# Minibinder variants against a putative Fis-like DNA-binding protein

A helical tyrosine stood out among the aliphatic and charged residues of this site on a putative Fis-like DNA-binding protein from Pseudomonadota. A 92-residue minibinder met the site with two helices. All structures and binding outcomes here were computed, with no measured affinities behind them.

Target sequence: MMKDINDKNSCEVGLACVVESKLKTYFKALNGDKPAPCLYGHIIREIEKPLISTVLKHTNGNKVKAAALLGINRNTLYKKIQEHDLGQG

Starting binder: GPSPRARRRARLLRRLEQLEELVELMQDAQESVKPRAARRMRELEREAAGGRRRSARRERIFLNFLVSLIAGLKQELKRQRRRTRRQIAAVQ

Each variant was built on and compared with the template, meaning the best design up to that point. Changes were all in the binder and carried forward only when a variant became the template.

## 1. Asp28→Ile

Asp28, on binder helix 1, hydrogen-bonded to target Thr54. The outcome was a binder predicted to be tighter, and it became the template. Ile28 packed against the same threonine, suggesting that nonpolar contact suited this spot better than a charged group.

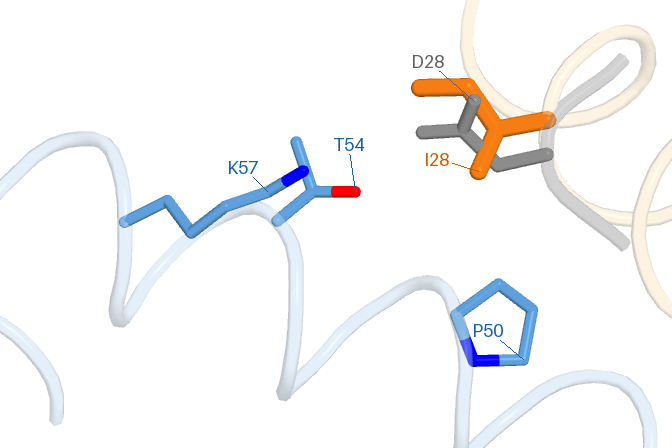
Asp28→Ile beside target Pro50, Thr54 and Lys57, with the old side chain gray, the new one orange and target residues blue. Only one of the repeated predictions is pictured each time, with dashes for its possible hydrogen bonds; the text counts only contacts that most of the models share.

## 2. Leu25→Ala

Leu25, on helix 1, rested against target Leu51. With alanine introduced, we saw tighter predicted binding, and this variant became the template. Ala25 touched target Leu51 and Thr54, while binder Glu21 gained contact with target His58. The smaller side chain may have let the helix settle closer.

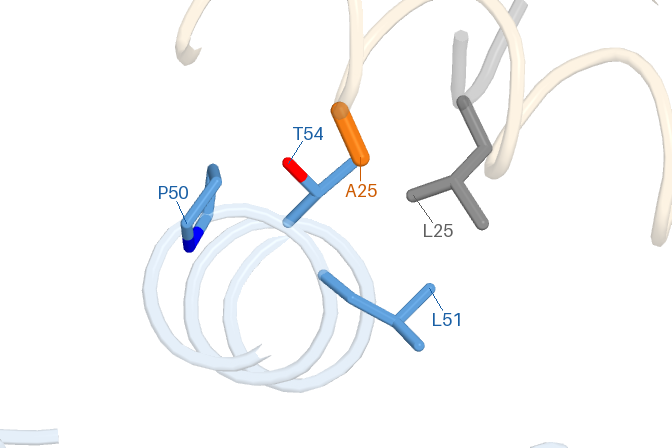
Leu25→Ala with target Pro50, Leu51 and Thr54.

## 3. Leu73→Met

Leu73, on helix 2, contacted target Leu15 and Val18. The variant kept its predicted affinity, and the template stood. Met73 retained target Leu15 and exchanged Val18 for Ile47, apparently an even hydrophobic trade.

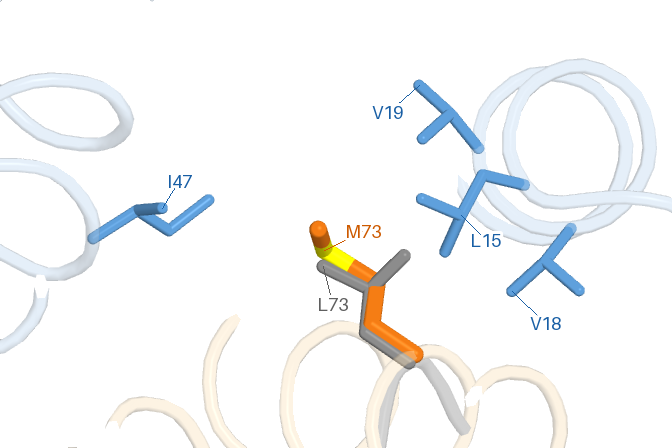
Leu73→Met with target Leu15, Val18, Val19 and Ile47.

## 4. Gln18→Ile

Gln18, on helix 1, lay against target Leu69. The prediction put this binder on par with the template. Ile18 had no stable partner, so the glutamine's contact had probably contributed little.

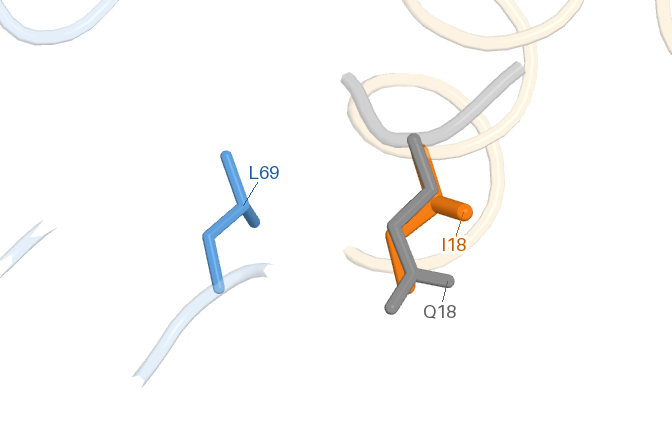
Gln18→Ile near target Leu69.

## 5. Glu21→Ile/Lys34→Arg/Leu66→Met

On helix 1, Glu21 touched and hydrogen-bonded to target His58, while Lys34 had no lasting contact. On helix 2, Leu66 met target Glu46. Introducing all three changes gave tighter predicted binding and a new template.

Ile21 packed against target His58, Met66 reached target Ile43 as well as Glu46, and Arg34 remained free. Binder Glu24 also gained a salt bridge to target Lys57. Better nonpolar packing was a plausible cause, though this variant alone could not apportion the credit.

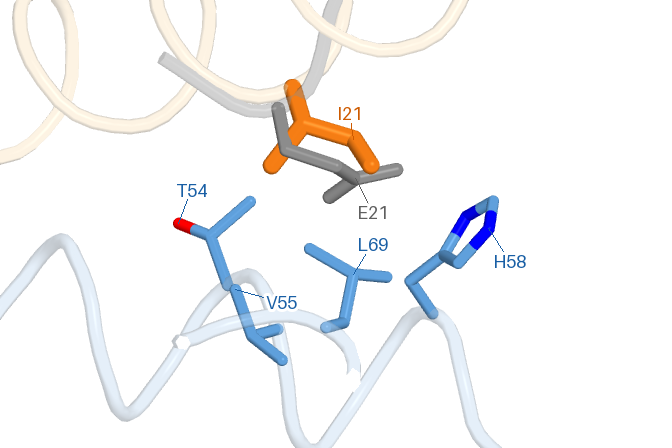
Glu21→Ile with target Thr54, Val55, His58 and Leu69.

## 6. Phe65→Ser

Phe65, on helix 2, sat among target Lys22, Leu23, Tyr26 and Ile43. The variant lost a great deal of predicted affinity. Ser65 reached only the tyrosine, probably leaving a hydrophobic hollow unfilled.

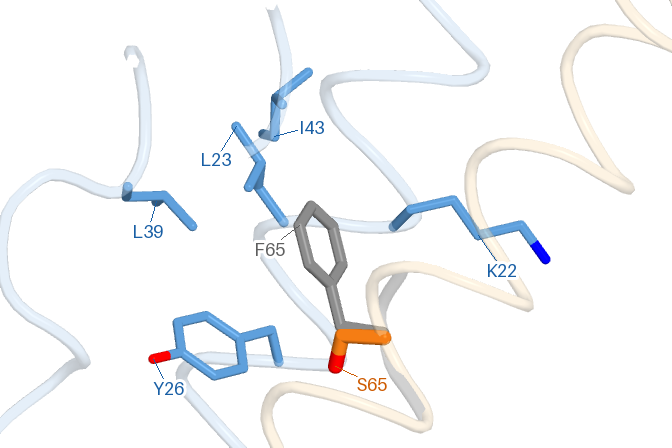
Phe65→Ser with target Lys22, Leu23, Tyr26, Leu39 and Ile43.

## 7. Glu17→Val/Arg54→Lys/Arg79→Leu

Glu17, on helix 1, hydrogen-bonded to target His58. On helix 2, Arg54 paired with target Asp33 and Arg79 touched target Val13. The computed outcome was level with the template. Val17 only grazed the histidine, and Lys54 and Leu79 made no lasting contact, suggesting that these outlying interactions were dispensable.

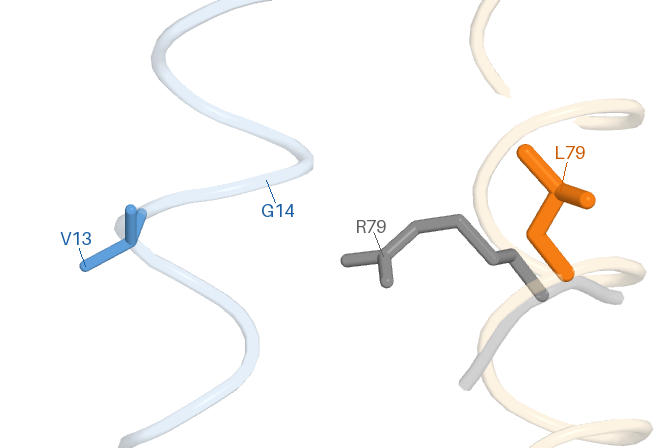
Arg79→Leu near target Val13 and Gly14.

## 8. Arg36→Met

Arg36, on helix 1, formed a salt bridge with target Glu46. With methionine in its place, we saw looser predicted binding. The uncharged Met36 found no steady partner, so losing the charge pair was the likely cost.

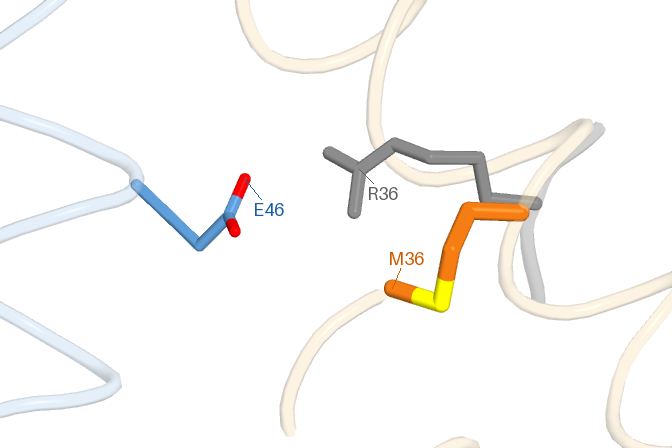
Arg36→Met near target Glu46.

## 9. Ala25→Phe

Ala25, on helix 1, touched target Leu51 in the template. This variant's predicted affinity fell sharply. Phe25 reached target Ile47, Pro50, Leu51 and Thr54, but binder Glu24, Met26 and Leu69 each lost a contact. The ring probably wedged the partners apart, consistent with alanine having outperformed leucine here.

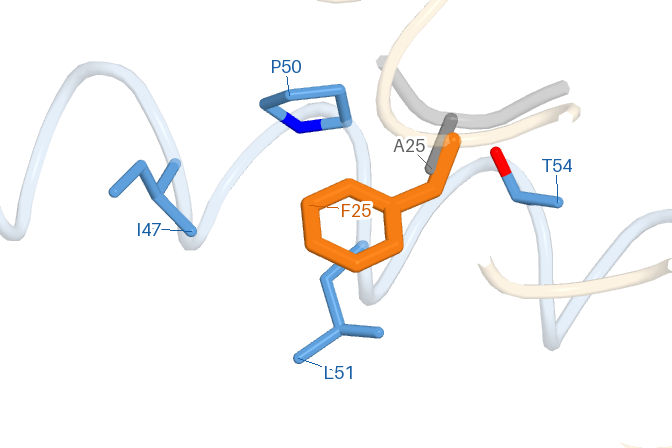
Ala25→Phe with target Ile47, Pro50, Leu51 and Thr54.

## 10. Ile61→Leu

Ile61, on helix 2, lay against target Tyr26, Ala29 and Leu30. The result was a binder predicted to match the template. Leu61 kept the same partners, so this patch seemed indifferent to where the side chain branched.

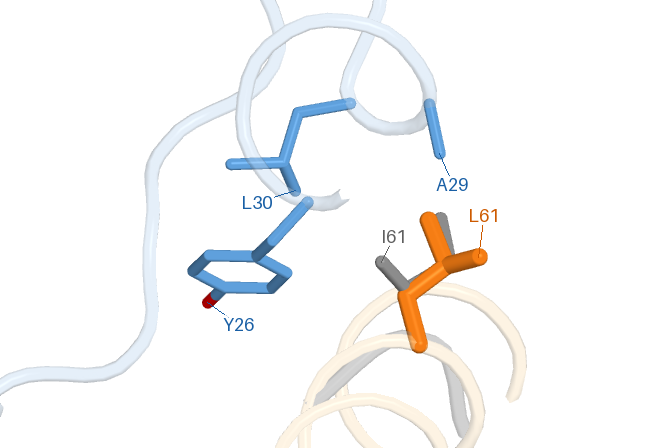
Ile61→Leu with target Tyr26, Ala29 and Leu30.

## 11. Arg57→Thr

Arg57, on helix 2, hydrogen-bonded to the backbone of target Ala29 and paired with target Asp33. Introducing threonine left modelled binding steady. Thr57 made neither interaction, but binder Arg54 and Arg58 may have been enough to satisfy the aspartate.

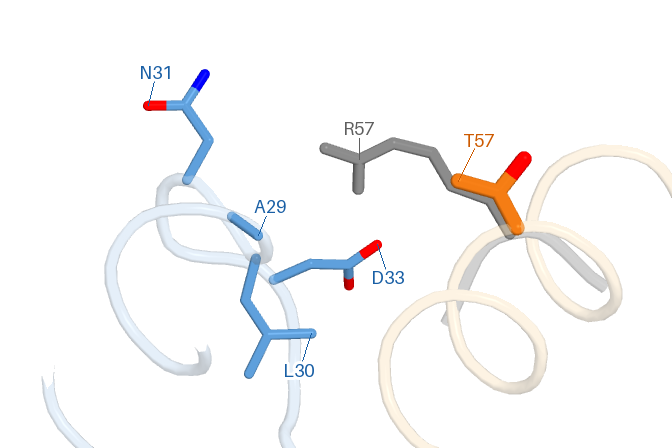
Arg57→Thr with target Ala29, Leu30, Asn31 and Asp33.

## 12. Arg36→Glu/Ile61→Val/Leu77→Asp

Arg36 paired with target Glu46, Ile61 covered target Tyr26, Ala29 and Leu30, and Leu77, farther along helix 2, touched target Leu15. The variant lost predicted affinity.

Glu36 made no salt bridge, Val61 kept its partners, and Asp77 scarcely reached the leucine. Binder Arg58 also lost its bridge to target Asp33. Variant 8 made the removal of Arg36 a likely contributor, although the three effects were not separated.

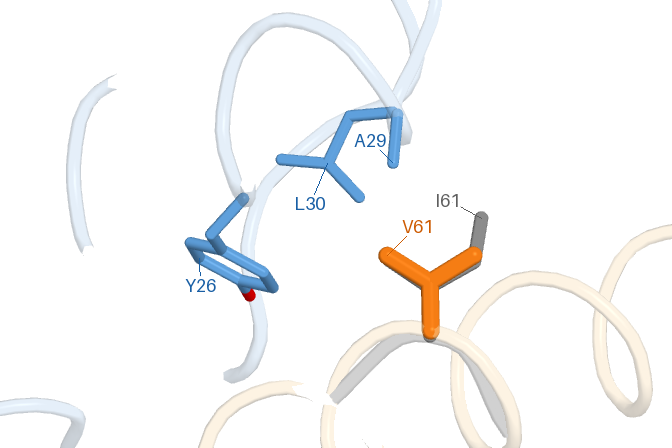
Ile61→Val with target Tyr26, Ala29 and Leu30.

## 13. Glu24→Arg/Ser32→Asn/Leu77→Pro

On helix 1, Glu24 touched target Thr54 and paired with target Lys57, while Ser32 had no regular partner. Leu77 met target Leu15. The predicted outcome was on par with the template. Arg24 kept only the threonine contact, Asn32 stayed free, and Pro77 just brushed the leucine. Proline usually disturbs helices, but was perhaps tolerated this near the edge of the interface.

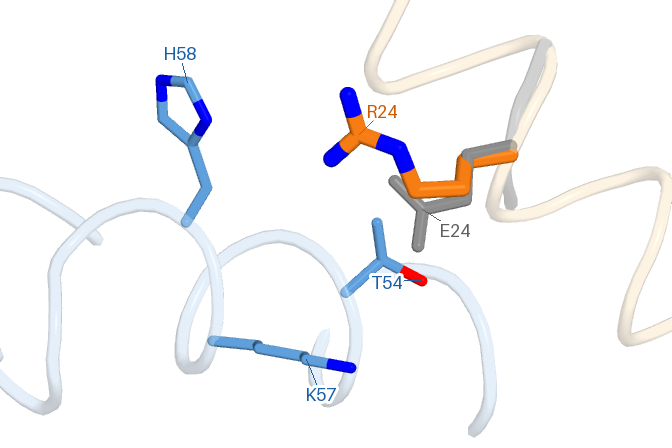
Glu24→Arg with target Thr54, Lys57 and His58.

## 14. Phe62→Thr

Phe62, on helix 2, nestled among target Tyr26, Ala36, Leu39 and His42. With threonine there, we saw looser computed binding. Thr62 hydrogen-bonded to the tyrosine and touched the alanine, while binder Arg58 lost hold of target Asp33. The new polar bond apparently could not replace the ring's broad packing.

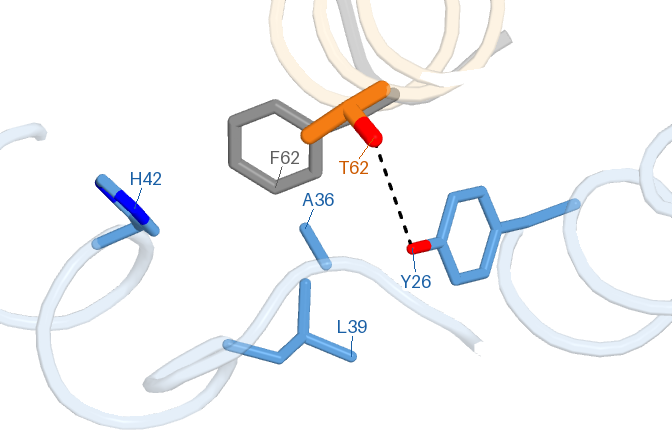
Phe62→Thr with target Tyr26, Ala36, Leu39 and His42.

## 15. Ile21→Glu

Ile21, on helix 1, leaned on target His58. The variant restoring glutamate lost predicted affinity. Glu21 touched and hydrogen-bonded to the histidine, while binder Glu24 lost its bridge to target Lys57. This reversal isolated one part of variant 5 and suggested that nonpolar contact here was worth more than a hydrogen bond.

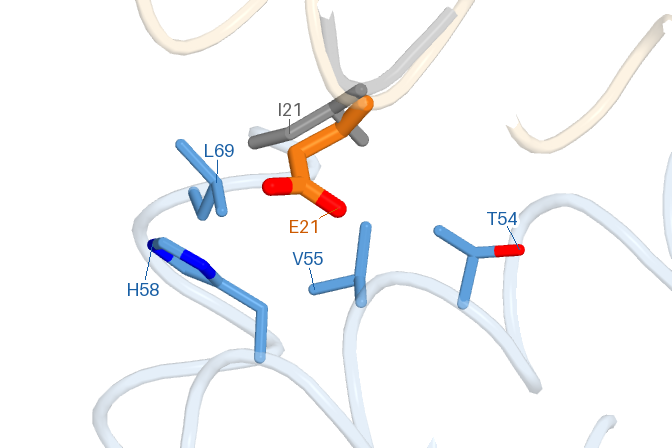
Ile21→Glu with target Thr54, Val55, His58 and Leu69.

## 16. Glu24→Arg/Arg34→Glu/Arg39→Lys

Of these helix 1 residues, only Glu24 consistently engaged the target, at Thr54 and Lys57. The outcome was a binder expected to hold about as tightly as the template. Arg24 retained the threonine contact, and Glu34 and Lys39 stayed unengaged. As in variant 13, the salt bridge to target Lys57 appeared optional.

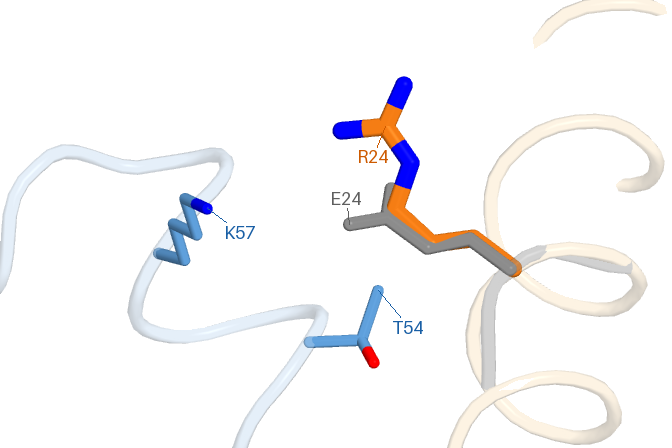
Glu24→Arg with target Thr54 and Lys57.

## 17. Phe62→Ser

The Phe62 ring contacted target Tyr26, Ala36, Leu39 and His42. Introducing serine loosened predicted binding. Ser62 made only glancing contacts, and binder Arg58 lost its bridge to target Asp33. Binder Phe65 and Met66 picked up target Leu39 and His42, respectively, but seemingly could not compensate for the missing ring.

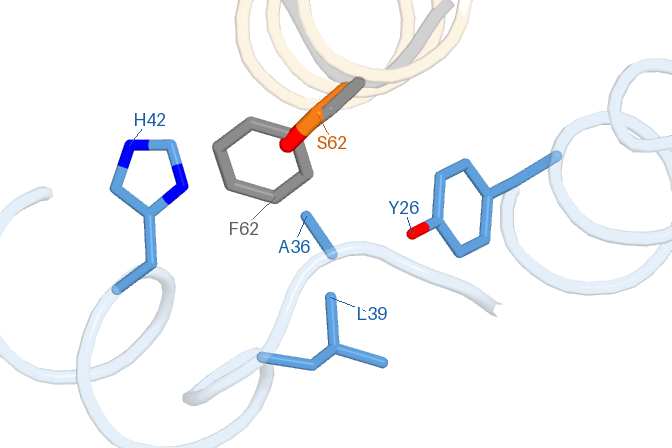
Phe62→Ser with target Tyr26, Ala36, Leu39 and His42.

## 18. Ala29→Phe

Binder Ala29, on helix 1, sat against target Pro50. The phenylalanine variant lost modelled affinity. Phe29 spread over target Glu46, Ile47 and Pro50, while binder Met26, Ile28 and Val33 lost their contacts with that stretch. As at position 25, added bulk probably displaced its neighbours.

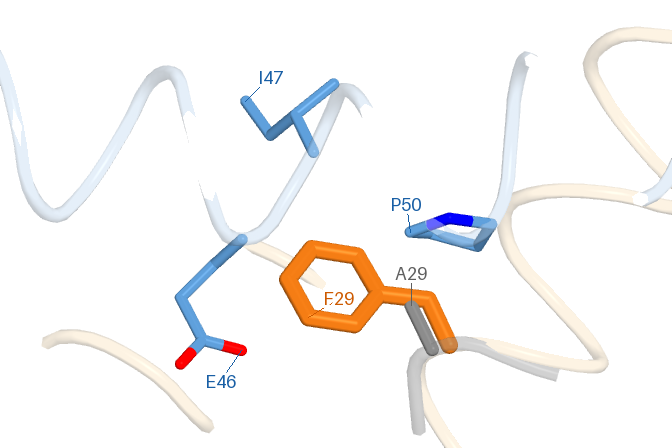
Ala29→Phe with target Glu46, Ile47 and Pro50.

## 19. Met66→Trp

Met66, on helix 2, touched target Ile43 and Glu46. The prediction was a binder looser than the template. Trp66 added target His42 and Ile47, but binder Phe62 lost target Leu39 and binder Phe65 lost target Ile43. The large indole likely disturbed both phenylalanines.

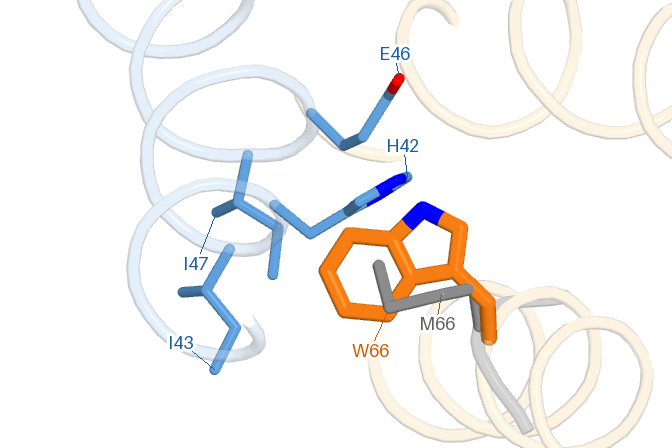
Met66→Trp with target His42, Ile43, Glu46 and Ile47.

## The best design

Variant 5 was the best overall, with far tighter predicted binding than the start. It carried Glu21→Ile/Leu25→Ala/Asp28→Ile/Lys34→Arg/Leu66→Met.

Final binder: GPSPRARRRARLLRRLEQLEILVEAMQIAQESVRPRAARRMRELEREAAGGRRRSARRERIFLNFMVSLIAGLKQELKRQRRRTRRQIAAVQ

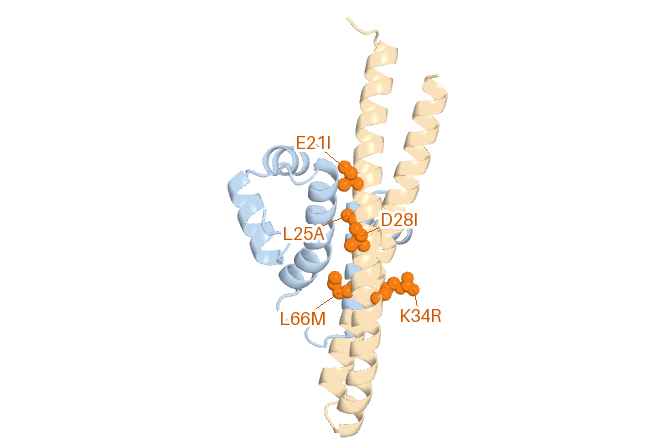
The final complex, with the target pale blue, the binder pale orange and side chains that differ from the start as orange spheres.

## What the target wanted

On binder helix 2, the predictions favored phenylalanines at 62 and 65, packed around target Tyr26. Small polar replacements were costly, especially at 65. Position 66 suited methionine better than tryptophan, while 61 and 73 accepted similarly sized hydrophobic residues.

On helix 1, they favored isoleucine over an acidic residue at 21 and 28, alanine at 25 and 29 facing target Leu51 and Pro50, and arginine at 36 opposite target Glu46. Salt bridges from binder positions 24, 54 and 57 each appeared dispensable.

The changes to avoid were shrinking either phenylalanine to a polar stub, removing the positive charge at 36, and forcing large rings into 25, 29 or 66, where extra contacts came at the expense of others and predicted binding weakened.